Student: What is the target?

Tutor: A PadR family transcriptional regulator from Bacillaceae, or possibly one domain of it.

Student: Here is the target sequence: MFEKTYRVLSLVAALGVVHGRKKLQKTAFLLQHWGTDLMSRFSYHFYGPYSADLQAAVRDLVDRELLQEEQEKGSYVYRITEKGQAFIRKWEGQFGGEHPFAIPQELLERLQGQSAPFLELLSTYAFLLETGDDPEEARKKAQRLKPHLAPLVDEVIRFYEEVRA
And the starting 77-residue minibinder: GKVEEAQVLVPQAEELLKVVSGEDREVLQLHLKSLQGMANIDQGPPDVKGDPEEDEELMKANLQASAQFIQELKAQQ

Predicted starting complex, target first:
């Protein structure tokens, strides 16, 4: 099924140039947490939530030449190709422009504006809520998991509540 | 380095899981997942590496946070 291929490709296209995989993973997790279904399963890792099947989808996109992968100074850089853009247009065209999936551009831009430490704490907090904690429990556990990021916790929670509202 | 430090901490966290309950156990389980990921980074997907300088500081801080948490739990036992 090409739906996951399409959704993941659309995320990379909306990001433009993707520098590194950890920010992609955190961004993807947060978008999915807030309802943009990337058809990916996340589990906890040393830098927060991570999805191996999301990364496999990115590899498949490179293998299909829908994404270009370059290695620059030990980092991976991804860009959508012309073939990838054509794939998006063809897939969307099969639904007459009424496909229900869309990347939330305003939210994505807000996330792109945040530092890696901020996104790490935000994704940790969101993960704890998703697994069943209430906000007070999630706040406490996030601080116990990431005490070095505790100074950011009030800003992270304010951001989270703004997005939820 | 960081990999060896994580490898030392993994069995300590595993032993604590046998005696720790409640929220402490839940937080410990997540620290353990973090330590396991770091201890096996050479065996994980090569594409988890990103911006080296930023990742290095965050990895070191995450390792220190896990080590401190384990020490605190040991002191309570």
């Amino acid at each position: 099924m090409f739906e996951k291929t399409y959704r993941v490709l659309s995320l990379v296209a909306a990001l433009g140039v993707v520098h590194g995989r950890k920010k992609l993973q955190k961004t993807a997790f947060l978008l999915q947490h807030w309802g943009t279904d990337l058809m990916s399963r996340f589990s906890y890792h040393f830098y927060g939530p991570y999805s191996a099947d999301l990364q496999a989808a990115v590899r498949d996109l490179v293998d299909r030449e829908l994404l270009q992968e370059e290695q620059e100074k030990g980092s991976y850089v991804y860009r959508i190709t012309e073939k990838g853009q054509a794939f998006i247009r063809k897939w969307e065209g099969q639904f007459g422009g009424e496909h229900p999936f869309a990347i939330p551009q305003e939210l994505l831009e807000r996330l792109q504006g945040q530092s890696a430490p901020f996104l790490e704490l935000l994704s940790t907090y969101a993960f704890l809520l998703e697994t069943g904690d209430d906000p007070e429990e999630a706040r406490k556990k996030a601080q116990r998991l990431k005490p070095h990021l505790a100074p950011l916790v009030d800003e992270v929670i304010r951001f989270y509540e703004e997005v939820r509202a | 380095g960081k990999v060896e430090e994580a490898q030392v901490l993994v069995p300590q966290a595993e032993e604590l899981l046998k005696v720790v309950s409640g929220e402490d156990r839940e937080v410990l389980q997540l620290h353990l997942k973090s330590l396991q990921g770091m201890a096996n980074i050479d065996q994980g997907p090569p594409d988890v590496k990103g911006d080296p300088e930023e990742d290095e500081e965050l990895m070191k801080a995450n390792l220190q946070a896990s080590a401190q948490f384990i020490q605190e739990l040991k002191a309570q036992q």
Where do they meet?

Tutor: The site spans the target's Arg21 and Lys22, an aromatic loop around Phe46, and a basic stretch from Lys140 to His148. All structures and outcomes here are predicted, not measured.

Student: With the start as our reference, would Glu23Arg/Ser34Phe be a step backward?

Tutor: Yes, predicted binding worsens. In binder helix 2, Glu23 pairs with target Lys140 and Arg144; arginine pairs with Glu137 instead but brings positive charge near Lys140. Phe34, like serine, touches target Phe46. Either repulsion or bulk could be responsible.

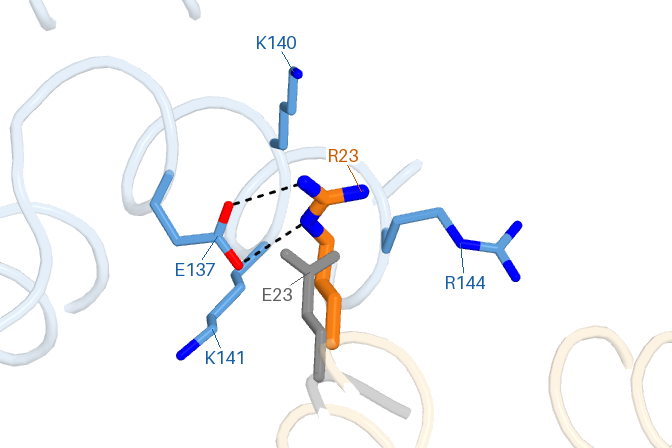
Glu23Arg near target Glu137, Lys140 and Arg144, with the old side chain gray, the new orange and the target blue. Only one of the repeated predictions is pictured each time, with dashes for its possible hydrogen bonds; a bond that most other predictions lack is treated as absent in the text.

Student: Is Glu26Trp/His31Val/Ala65Val a stronger binder than the reference, or a weaker one?

Tutor: A far weaker one, by prediction. Trp26 reaches target Leu128 but gives up a salt bridge to Lys141. Val31 cannot make histidine's hydrogen bond to the target's Arg144 backbone. In helix 4, Val65 touches target His148 as well as Pro147.

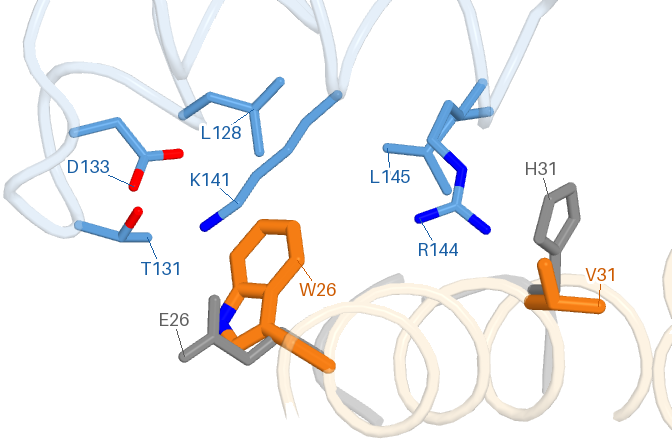
Glu26Trp and His31Val near target Leu128, Lys141, Arg144 and Leu145.

Student: Could Gly37Ile/Val48Glu cost the binder some grip?

Tutor: No, the modelled grip tightens, making this the reference. Ile37 in helix 2 rests against target His45 and Phe46, which glycine hardly reaches. Position 48 in helix 3 moves from target Lys22 and Tyr47 to Tyr50. Filling the space beside the aromatic loop may help, though neither substitution is isolated.

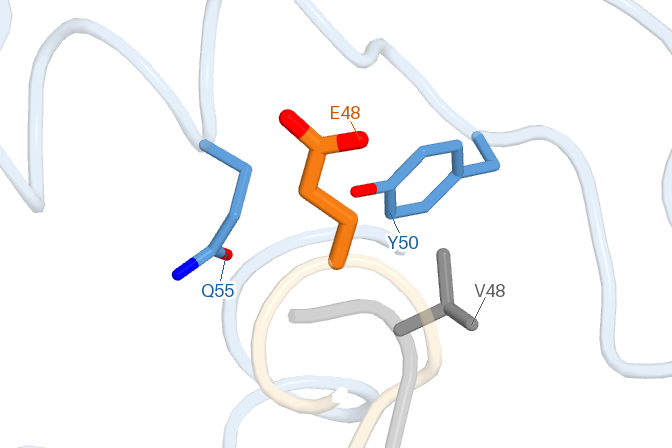
Val48Glu near target Tyr50 and Gln55, with the old binder overlaid on the new pose.

Student: How would Asp47Glu change the interaction?

Tutor: It likely wouldn't, so the reference stays. This helix 3 residue trades its salt bridge with target Arg59 for packing on Gln55 and Arg59 and a backbone hydrogen bond to Tyr50, apparently an even exchange.

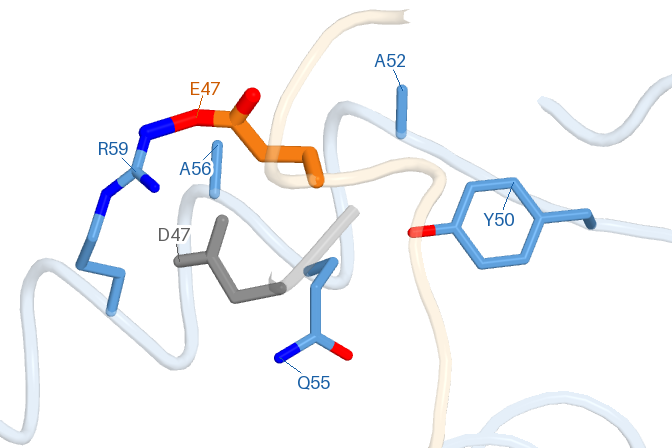
Asp47Glu near target Tyr50, Gln55 and Arg59, with the old binder overlaid on the new pose.

Student: Would His31Asn/Asn62Ala be a step backward?

Tutor: Yes, computed binding worsens. Asn31 loses the hydrogen bond to the target's Arg144 backbone and only grazes Leu145. In helix 4, Ala62 cannot keep asparagine's hydrogen bonds to target Lys146 and the Phe46 backbone. Either loss could matter.

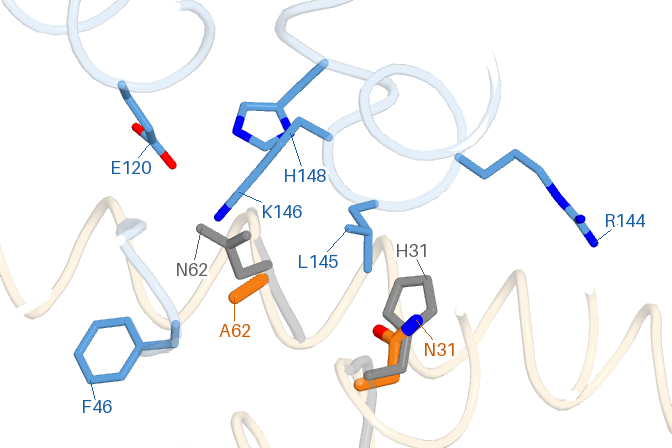
His31Asn and Asn62Ala near target Phe46, Arg144, Leu145 and Lys146.

Student: Which better describes Ala65Tyr, stronger or weaker?

Tutor: Much weaker, in the prediction. Alanine sits against target Pro147; tyrosine also meets His148, while binder Ala61 loses contact with that histidine. The spot probably has little room, which would also fit the earlier valine variant.

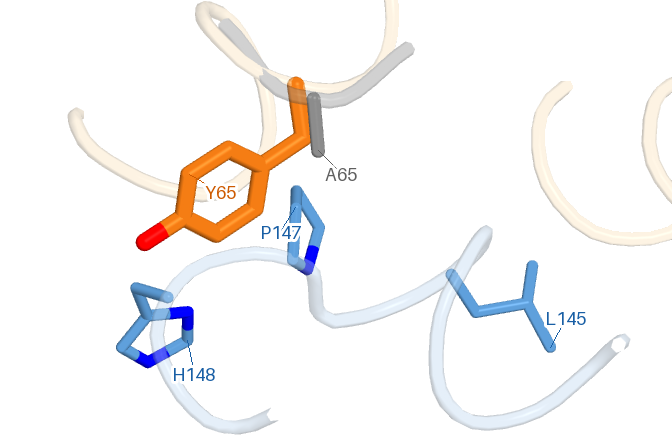
Ala65Tyr near target Pro147 and His148.

Student: Could Met59Trp loosen the grip?

Tutor: No, the predicted grip stays as before, and so does the reference. Both side chains lie against target Phe46 from helix 4, so the larger ring seems tolerated without adding anything.

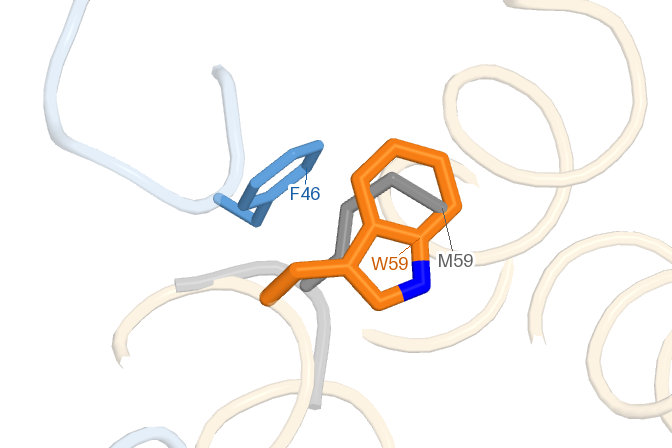
Met59Trp beside target Phe46.

Student: How would Leu30Val/Pro46Ala change the interaction?

Tutor: It is expected to weaken it greatly. Val30 in helix 2 still touches target Tyr44 and Leu145, while Ala46 in helix 3 loses proline's faint contact with Arg21. Binder Asp55 also loses its salt bridge to target Lys22. Shorter reach or lost proline rigidity might contribute, but the contacts hardly explain so large a drop.

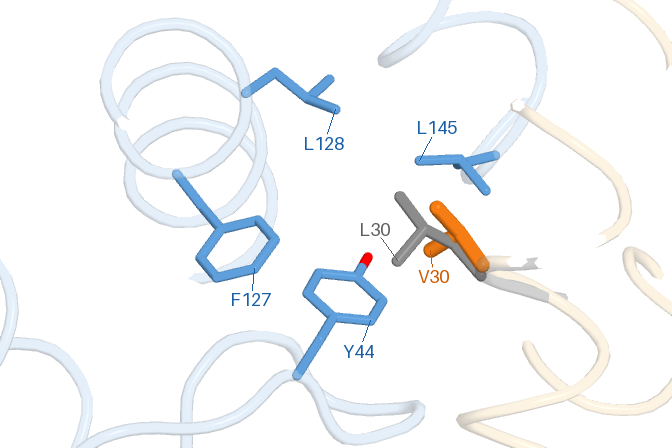
Leu30Val near target Tyr44 and Leu145.

Student: Would Asp24Val/Glu53Ile be a step backward?

Tutor: Yes, modelled binding worsens. Valine removes the salt bridge from helix 2 to target Arg144. Glu53 in helix 3 only brushes target Lys73 and Gly74, and isoleucine finds no steady partner. The lost charge pair is the likelier cause.

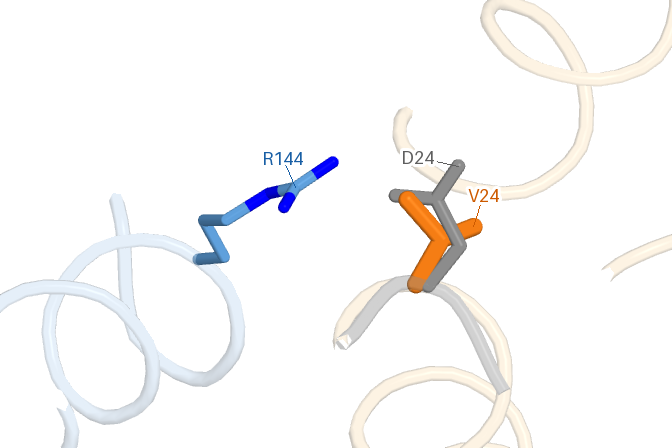
Asp24Val beside target Arg144.

Student: Is Pro52Leu stronger than the reference, or weaker?

Tutor: Stronger, by prediction, and it becomes the reference. Proline in helix 3 scarcely reaches target Gly74. Leucine settles against Phe46 and Tyr47, and its backbone hydrogen-bonds to Tyr47. A hydrophobic side chain plausibly suits these rings, and replacing proline also frees a backbone NH.

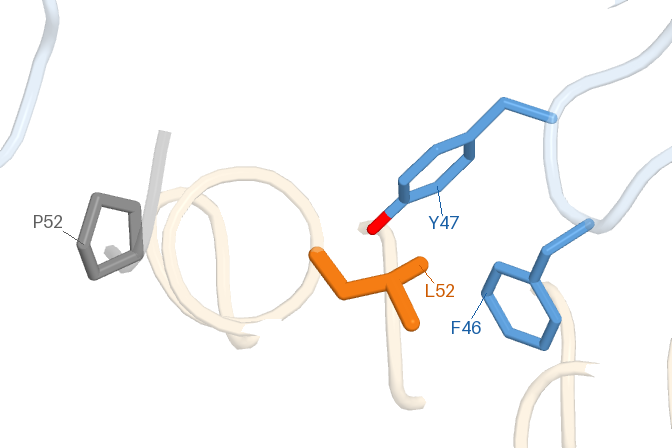
Pro52Leu near target Phe46 and Tyr47, with the old binder overlaid on the new pose.

Student: Could Glu23Gln/Val27Ile/Ala61Ile cost some grip?

Tutor: Yes, the computed grip loosens sharply. Gln23 drops the salt bridges to target Lys140 and Arg144. Ile27 in helix 2 keeps valine's target partners, Lys141, Arg144 and Leu145, and Ile61 in helix 4 stays on His148. Crowding is possible, but the three effects cannot be separated.

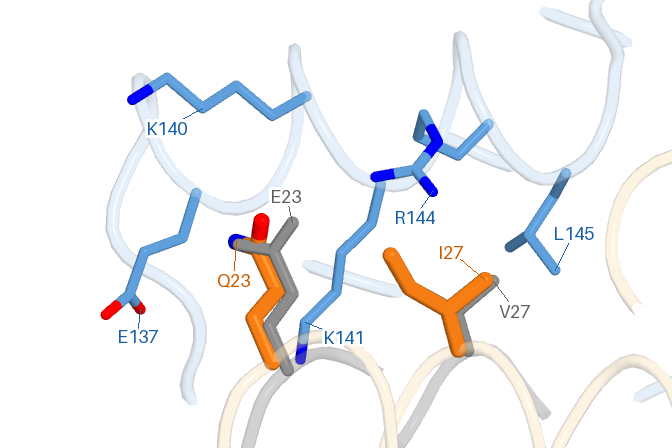
Glu23Gln and Val27Ile near target Lys140, Lys141, Arg144 and Leu145.

Student: How would Asp47Gln/Glu48Gln/Phe69Ile change the interaction?

Tutor: It is predicted to weaken it. Gln47 lacks aspartate's salt bridges to target Arg21 and Arg59, and Gln48 loses a hydrogen bond to His45. In helix 4, Ile69 barely reaches target Arg144, where phenylalanine packs. Neutralizing an acid between two arginines is one plausible cause.

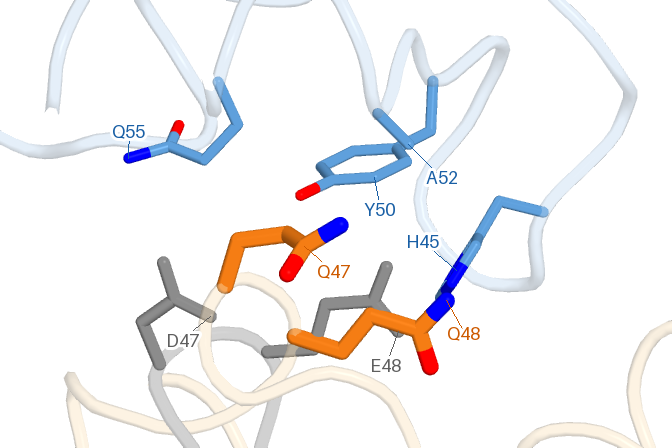
Asp47Gln and Glu48Gln near target His45, Tyr50 and Gln55, with the old binder overlaid on the new pose.

Student: Would Ser34Ala/Asp51Tyr/Leu58Asp be a step backward?

Tutor: No, a predicted step forward, and the new reference. Ala34 stays on target Phe46. In helix 3, Tyr51 gives up a salt bridge to target Arg21 but nestles among Arg21, Lys22, Gln25, His45, Tyr47 and Tyr50, hydrogen-bonding to Lys26. In helix 4, Asp58 keeps leucine's contact with target Tyr47 and adds bonds to Lys22 and His148, despite nearby Glu120. The tyrosine's broad fit looks important, though it is not tested alone.

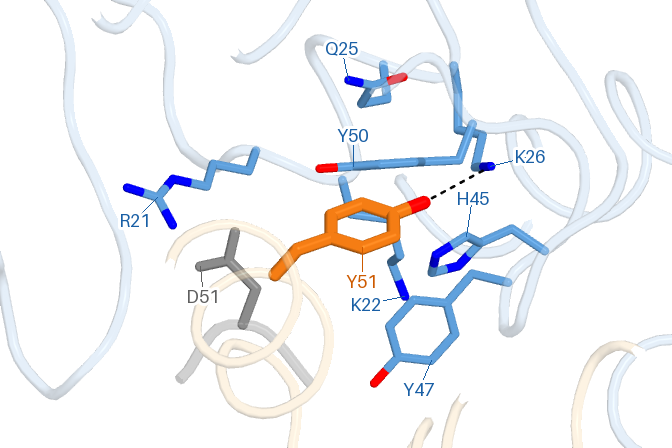
Asp51Tyr among target Arg21, Lys22, Gln25, Lys26, His45, Tyr47 and Tyr50.

Student: Is Asp55Ser stronger or weaker?

Tutor: Neither; it is modelled to bind equivalently, and the reference stands. This loop residue loses its salt bridge to target Lys22 and backbone hydrogen bond to Tyr47. Binder Asp58 also pairs with Lys22, perhaps making Asp55 dispensable.

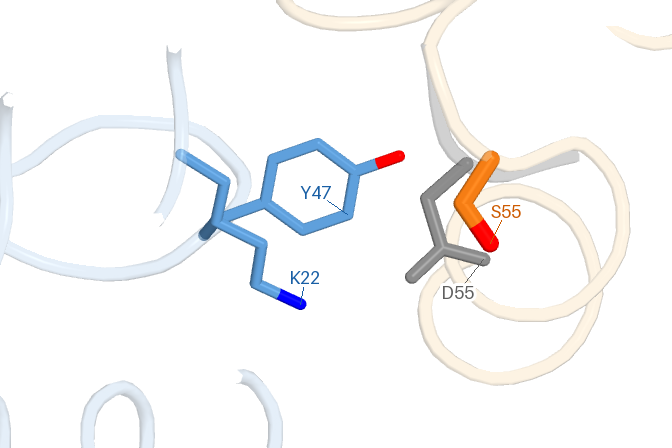
Asp55Ser near target Lys22 and Tyr47.

Student: Could Glu48Val/Asp58Ser cost some grip?

Tutor: No, the expected grip is unchanged, as is the reference. Val48 keeps target Tyr50 but loses His45. Ser58 replaces aspartate's bonds with hydrogen bonds to target Lys22 and Glu120, and removes a like-charge pairing. Neither acid appears essential here.

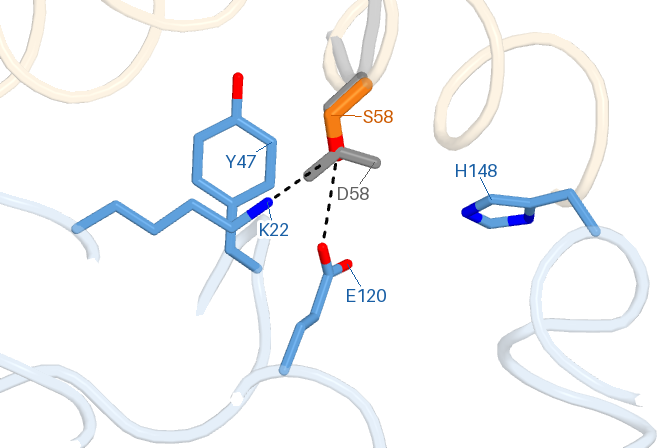
Asp58Ser near target Lys22, Tyr47, Glu120 and His148.

Student: How would Glu23Asn/Met38Leu change the interaction?

Tutor: It likely wouldn't, and the reference holds. Asn23 loses both salt bridges but still touches target Lys141, while Leu38 in helix 2 takes methionine's place on Phe46. This suggests that lost charge alone does not explain the Glu23Gln variant's drop.

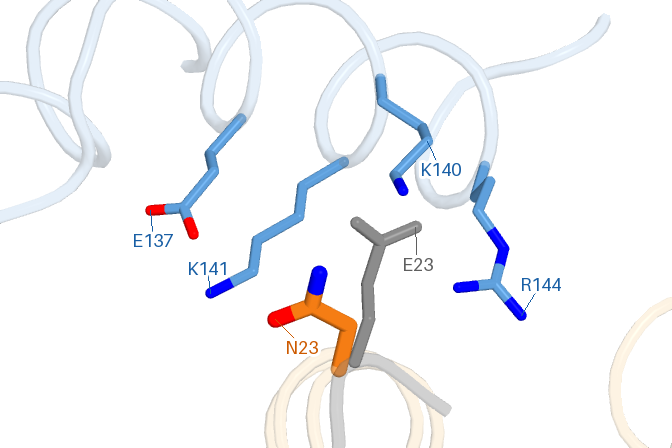
Glu23Asn near target Lys140, Lys141 and Arg144.

Student: Would Glu23Asp/Asn62Gln/Phe69Glu be a step backward?

Tutor: No, the prediction is more like standing still. Asp23 moves its salt bridging to target Lys141. Gln62 keeps the hydrogen bond to target Lys146, exchanging those to Glu120 and His148 for one to the Leu145 backbone. Glu69 pairs with target Arg144 instead of packing on it.

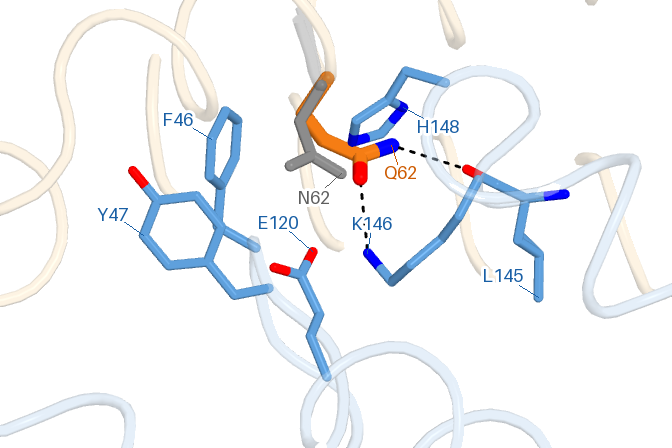
Asn62Gln near target Phe46, Glu120, Leu145, Lys146 and His148.

Student: Which design is best overall?

Tutor: The one carrying Ser34Ala/Gly37Ile/Val48Glu/Asp51Tyr/Pro52Leu/Leu58Asp. It is predicted to bind far better than the start, with a confidently modelled interface.

Its sequence is: GKVEEAQVLVPQAEELLKVVSGEDREVLQLHLKALQIMANIDQGPPDEKGYLEEDEEDMKANLQASAQFIQELKAQQ

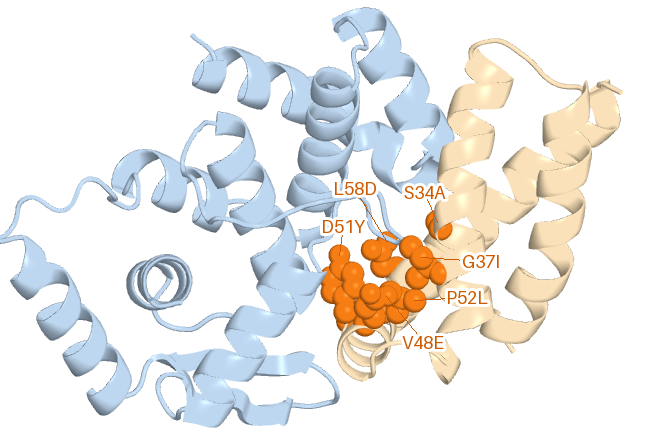
The final complex, with the target pale blue, the binder pale orange and side chains changed from the start as orange spheres.

Student: So what does this target want from a binder?

Tutor: The predictions favor covering its aromatic loop, with binder Leu52 on Phe46, Ile37 by His45, and Tyr51 between that loop and the Arg21 helix. They favor acids at binder 24 and 47, facing target arginines, and hydrogen bonders at 31 and 62, with Leu30 retained against target Tyr44 and Leu145. Apart from Leu52, these preferences rest on combined substitutions.

Binder positions 23, 48, 55, 58 and 59 tolerate some change, so not every salt bridge is needed. Above all, the predictions favor avoiding bulk at binder 65, opposite target Pro147, and more tentatively at 27, 34 and 61, along with positive charge facing target Lys140.